Substitutions in a nanobody against a UPF0033 domain protein

The target is a UPF0033 domain-containing protein from Streptomycetaceae. The site on it comprises a strand, a helix and the adjoining loops.

Target sequence: MTAAGEADITVDGTGLLCVTLLLGLRAAIEDAAPGTHVHVMATDPAAPLDLPAWCHMTGHHYLGPVPNTAEPPVYALRLTTDARPTHPDAPWHTTEPSAGRREFT

Starting nanobody: QVQLVESGGGVVQPGRSLRLSCAASGFTIINPYMGWYRQAPGKQRELVASIRGAGGRTNYADSVKGRFTISRDNSKNTMYLQMNSLKPEDTAVYYCARSKTYYGGDYPKADYWGQGTQVTVSS

Modelled complex:
Amino acid sequence: MTAAGEADITVDGTGLLCVTLLLGLRAAIEDAAPGTHVHVMATDPAAPLDLPAWCHMTGHHYLGPVPNTAEPPVYALRLTTDARPTHPDAPWHTTEPSAGRREFT
Amino acid sequence: QVQLVESGGGVVQPGRSLRLSCAASGFTIINPYMGWYRQAPGKQRELVASIRGAGGRTNYADSVKGRFTISRDNSKNTMYLQMNSLKPEDTAVYYCARSKTYYGGDYPKADYWGQGTQVTVSS
């Protein structure tokens, strides 16, 4: 899947620092189904580093910048089945999914 | 192209029921925040009910709780508002709306509106 597809959900983080942007992203996707295509509008220069890192931490699939977007830049991700939510007030801290499954080795 | 077409409005006596429909095309209604709004003459447009997500989580304005029910039929890409125990203060133009853009939280603003359907409750 490429970043160029149509978005199901758009998070407008224009003018926000990534910490605030990621809190908004968490809230926007809370009830969204796996496979949902999300566009994040972001002006914080850290966004192209923080969004892939956040996706790696949570398990969402980062798709990269959306072509032909610059005012504001737009970044795409796709929601995954096994992703971990983050705390409502701490965007870099994951929680257990409410119906999540634990692996015991 | 996106379209939202409301239907089911009309003139009814207080205490009666109406069911509004919102047929959507150009997108799948399960993904965005879908809502019913209303605007009475001289009043601001207000959210009446909303539905979102695969689980169909709903929310209602206090003024309609217990009387109105939002629902959807995903196979028909259609959202409904069942309005029971109608009161004169429910008189308004009712709009369905799609909201897929979130501004800093889970309170998205509508980005596409239907044309509206009139509901008149006269005593």

All structures and binding effects described here are predicted by computation, and none is measured. Residues are numbered sequentially along each chain, without an antibody numbering scheme.

Trial 1. The first substitution is G to P at position 104 in CDR3, where glycine only grazes target D12. Computed binding goes up, and the proline is carried forward. It rests against target V11, L16 and G24, while binder N31 gains a hydrogen bond to target T36. The ring probably covers a nonpolar patch while stiffening the loop.

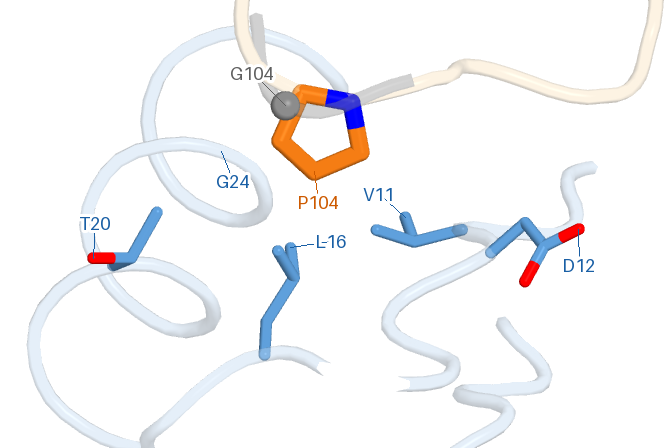
G to P at position 104, with the old residue gray, the new one orange, and target V11, D12, L16 and G24 blue. In every panel, a dashed line is a polar contact in that particular model; the discussion ignores those that don't recur across predictions.

Trial 2. In CDR1, N to F at position 31 replaces an amide that touches target D8 and T36 and hydrogen bonds to the latter. Computed binding is about the same, so asparagine stays. Phenylalanine meets both residues, and its larger surface may offset the lost hydrogen bond.

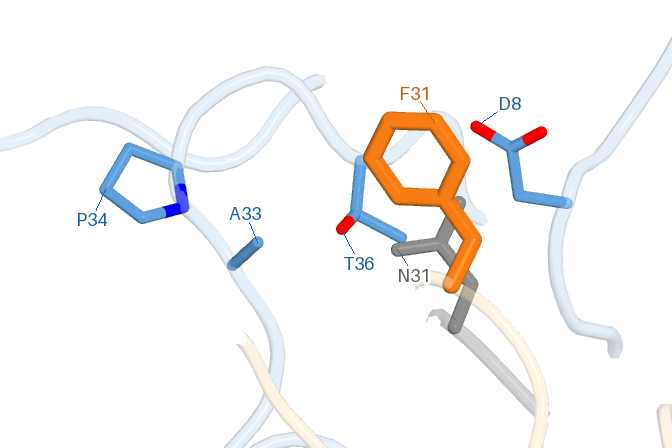
N to F at position 31, with target D8 and T36.

Trial 3. Next comes K to N at position 100 in CDR3. Lysine hydrogen bonds to the backbone of target A7, and its own backbone pairs with that of target T10. Computed binding goes down, and lysine is retained. The variant cannot be placed reliably, so its contacts offer no explanation.

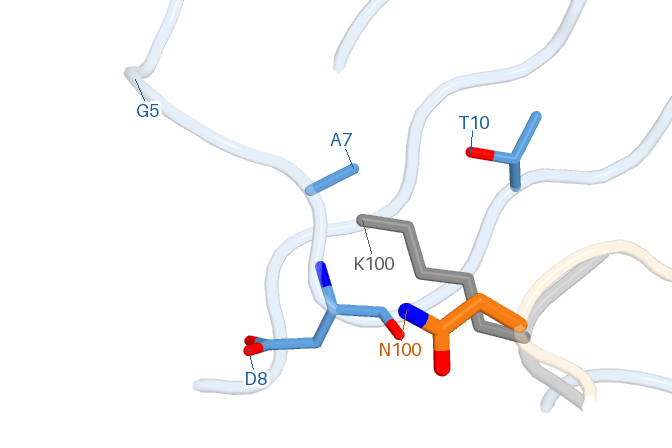
K to N at position 100, with target A7, D8 and T10.

Trial 4. CDR2 receives A to L at position 54 and G to R at position 55. Alanine touches target A33 and shares a backbone hydrogen bond with target D31, which glycine merely brushes. The pair raises computed binding, and both join the best design so far. The contacts remain the same and do not explain the gain, nor can either substitution be credited alone.

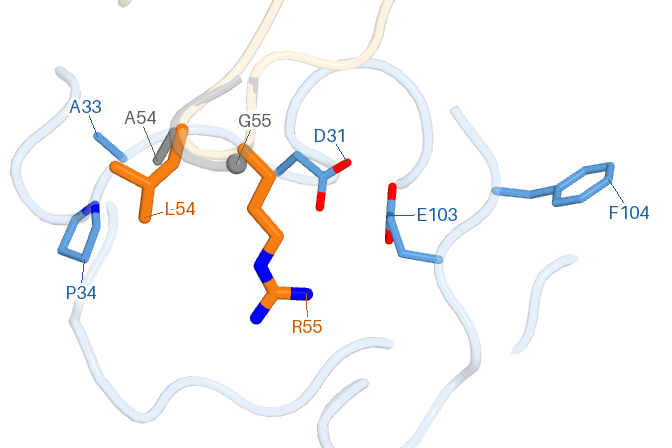
A to L at position 54 and G to R at position 55, with target D31, A33 and P34.

Trial 5. N to Q at position 31 lengthens a side chain that now hydrogen bonds to target D8 and T36. Computed binding falls, so asparagine remains. Glutamine lies against D8 but makes neither bond, suggesting that the extra carbon carries the amide out of position.

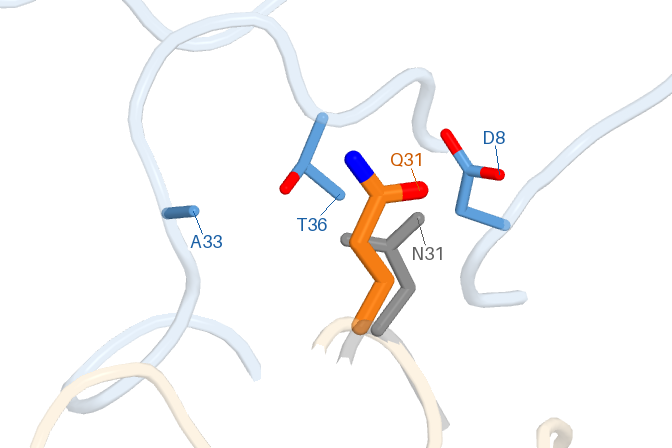
N to Q at position 31, with target D8, A33 and T36.

Trial 6. This trial combines T to I at position 101 with Y to W at position 102, both in CDR3. Threonine rests on target T10, while tyrosine touches target I9 and A28 and pairs its backbone with target T10 and D12. Computed binding goes down, and neither is kept. Isoleucine makes only glancing contact. Tryptophan preserves the backbone bonds but trades I9 for target V11 and A27, so either larger residue could be a poor fit.

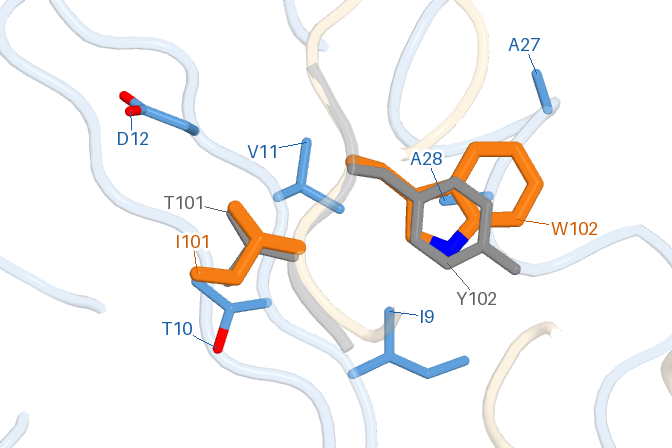
T to I at position 101 and Y to W at position 102, with target I9, T10, V11 and A28.

Trial 7. Y to F at position 102 removes the hydroxyl from the ring lying against target I9 and A28. Computed binding rises, making this the best design so far. Phenylalanine keeps those contacts and the backbone pairing. In CDR2, L54 now reaches target A32, and R55 gains packing and a backbone hydrogen bond with target D31. The nonpolar surface around the ring probably disfavors a hydroxyl, which is costly to take out of water.

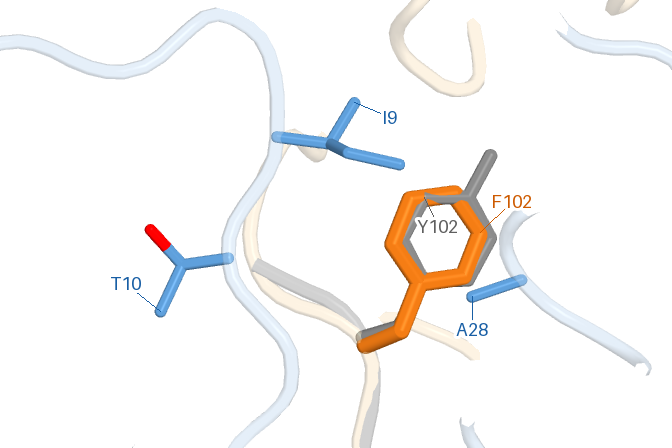
Y to F at position 102, with target I9, T10 and A28.

Trial 8. P to G at position 104 takes away the ring that covers target V11, L16 and G24. Computed binding drops sharply, and proline stays. Glycine makes a backbone hydrogen bond with target D12, but the packing disappears, as do some CDR2 contacts. That bond apparently cannot make up for an uncovered patch and a looser loop.

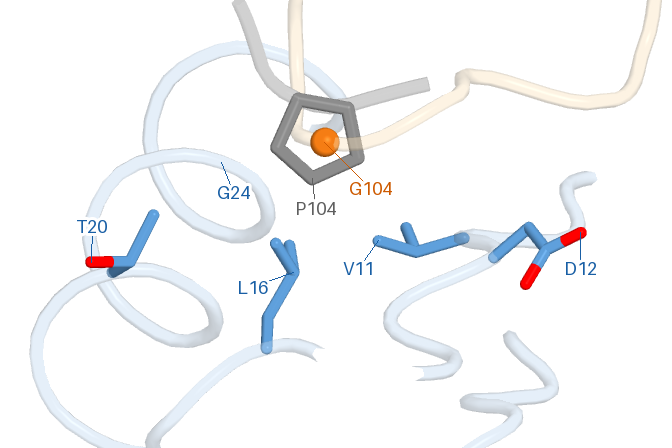
P to G at position 104, with target V11, D12, L16 and G24.

Trial 9. F to Y at position 102 comes with K to E at position 109, also in CDR3. Phenylalanine sits on target I9 and A28, whereas lysine has no lasting target contact. Computed binding goes far down, and both are discarded. Tyrosine leaves I9 and touches target G24 and A28, while glutamate finds no steady partner. Trial 7 suggests that the hydroxyl contributes to the loss, but the share due to the charge reversal is unknown.

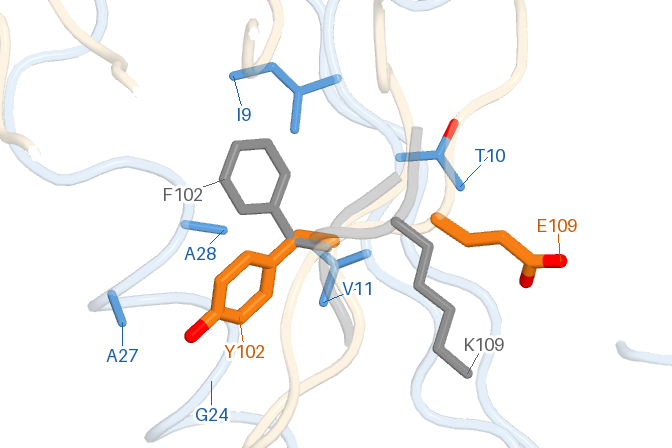
F to Y at position 102 and K to E at position 109, with target I9, G24 and A28.

Trial 10. D to L at position 106 alters a CDR3 residue with no stable target contact. Computed binding is essentially unchanged, and aspartate is retained. Leucine does not engage the target either, which likely explains the indifference.

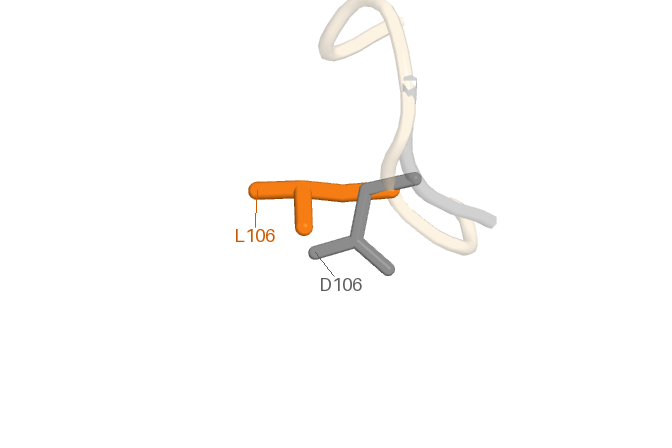
D to L at position 106, with no target residue near enough to draw.

Trial 11. P to S at position 104 puts a small polar residue where proline meets target V11, L16 and G24. A large fall in computed binding follows, so proline remains. Serine only skims target D12, L16 and T20, and the losses in CDR2 include a salt bridge from R57 to target E30. Like glycine, serine probably offers too little nonpolar surface and too much flexibility.

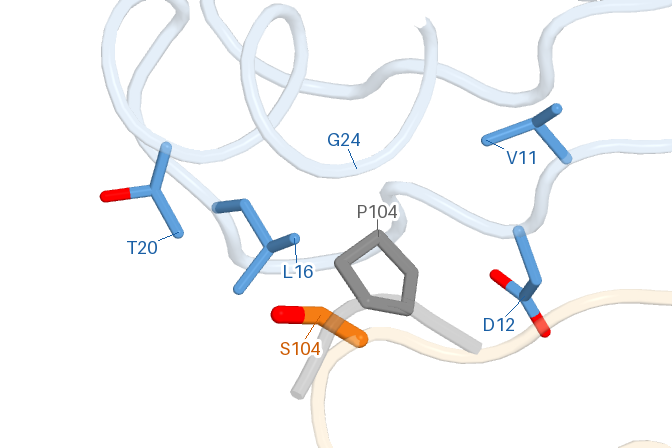
P to S at position 104, with target D12, L16 and T20.

Trial 12. L to I at position 54 moves the branch point of a side chain resting on target A32 and A33. Computed binding holds about level, and leucine stays. Isoleucine keeps the backbone pairing with target D31 and lies against D31 and A33, though binder R55 loses its backbone hydrogen bond. This target loop seems to accept either shape.

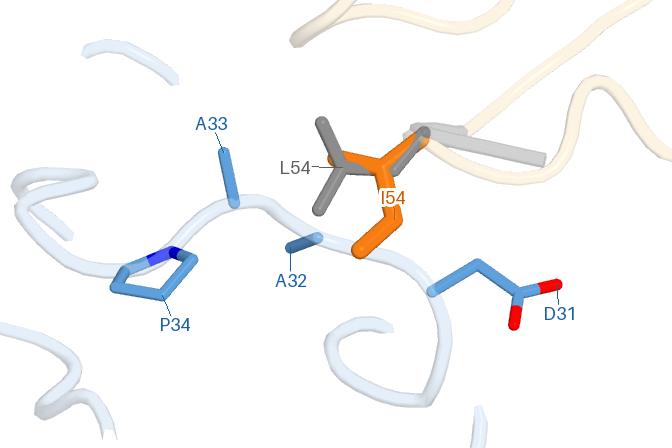
L to I at position 54, with target D31, A32 and A33.

Trial 13. F to W at position 102 enlarges the ring that touches target I9 and A28. Computed binding goes down steeply, leaving phenylalanine in place. Tryptophan keeps the backbone pairing but shifts from I9 to target V11, and binder R55 loses contacts with target D31. The double ring appears too bulky to sit where phenylalanine does.

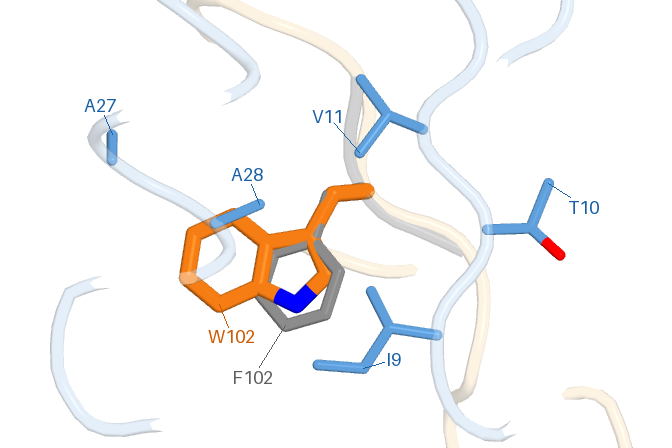
F to W at position 102, with target I9, V11 and A28.

Trial 14. P to V at position 104 swaps the ring on target V11, L16 and G24 for a branched side chain. Computed binding declines, and proline is kept. Valine reaches L16 and G24 but misses V11. This partial nonpolar cover may be why it loses less than glycine or serine.

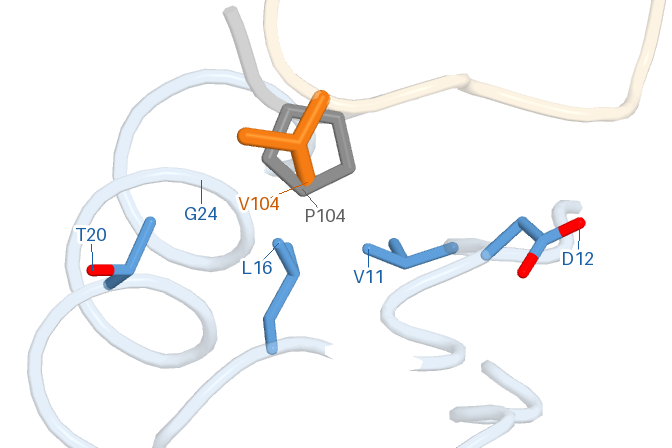
P to V at position 104, with target V11, L16 and G24.

Trial 15. K to S at position 100 is paired with P to F at position 104. Lysine here forms a salt bridge with target E6 besides its bonds to target A7 and T10, and proline covers target V11, L16 and G24. Computed binding falls a long way, and neither substitution is adopted. Serine retains only the backbone bond to T10, while phenylalanine sits on target T20 and G24. Both positions lose contacts, so either may be responsible.

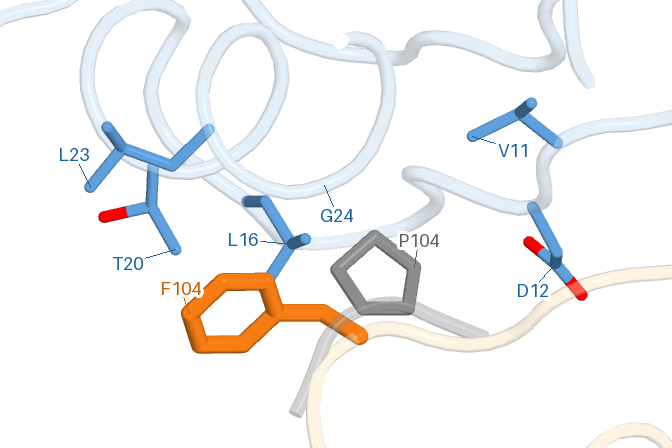
P to F at position 104, with target V11, L16, T20 and G24.

Trial 16. In CDR1, Y to E at position 33 replaces a ring that has no persistent contact with the target. Computed binding goes up, and glutamate is kept. It has no steady target contact either, but binder R52 now leans on target A28, and binder L54 gains another hydrogen bond with target D31. The effect is probably indirect, perhaps because the negative charge helps position R52.

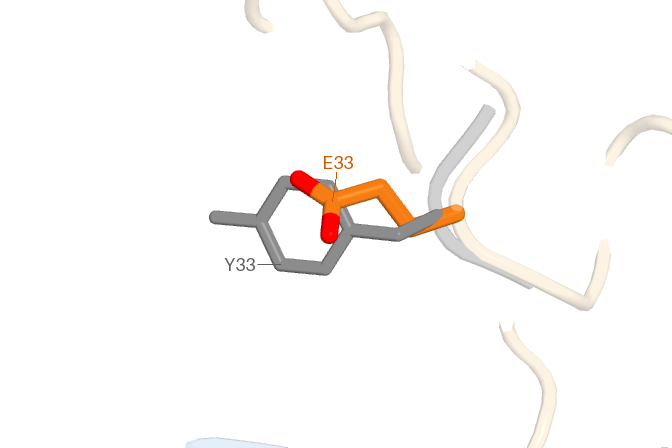
Y to E at position 33, with no target residue near enough to draw.

The best design overall is that of trial 16, which carries E33, L54, R55, F102 and P104. Its computed binding is far above that of the start, and its interface is predicted with confidence.

Final nanobody: QVQLVESGGGVVQPGRSLRLSCAASGFTIINPEMGWYRQAPGKQRELVASIRGLRGRTNYADSVKGRFTISRDNSKNTMYLQMNSLKPEDTAVYYCARSKTFYPGDYPKADYWGQGTQVTVSS

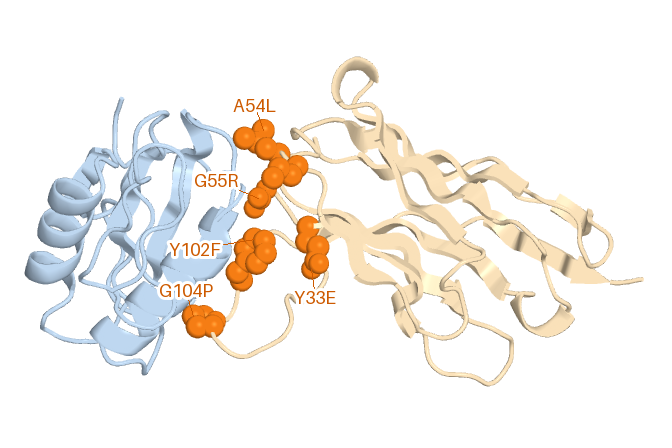
The final complex, with the target pale blue, the binder pale orange and the side chains that differ from the start as orange spheres.

Against this target, the predictions favor a CDR3 whose backbone at positions 100 and 102 pairs with the target strand at T10 and D12, with closely fitting nonpolar side chains between strand and helix. Phenylalanine does best at position 102, on target I9 and A28, and proline at position 104, on target V11, L16 and G24. Around them, the models prefer a long, positive lysine at position 100 and a residue at position 31 that reaches both target D8 and T36, as asparagine and phenylalanine do.

In CDR2, the favored arrangement sets leucine or isoleucine at position 54 against target A33, with binder R52 on target A28 and binder R55 and R57 forming salt bridges with target D31 and E30, respectively. Glutamate is preferred to tyrosine at binder position 33, despite lacking steady contact. The predictions argue against a hydroxyl or a larger ring at position 102, against replacing proline 104, especially with a small flexible residue, and against glutamine at position 31 or asparagine at position 100.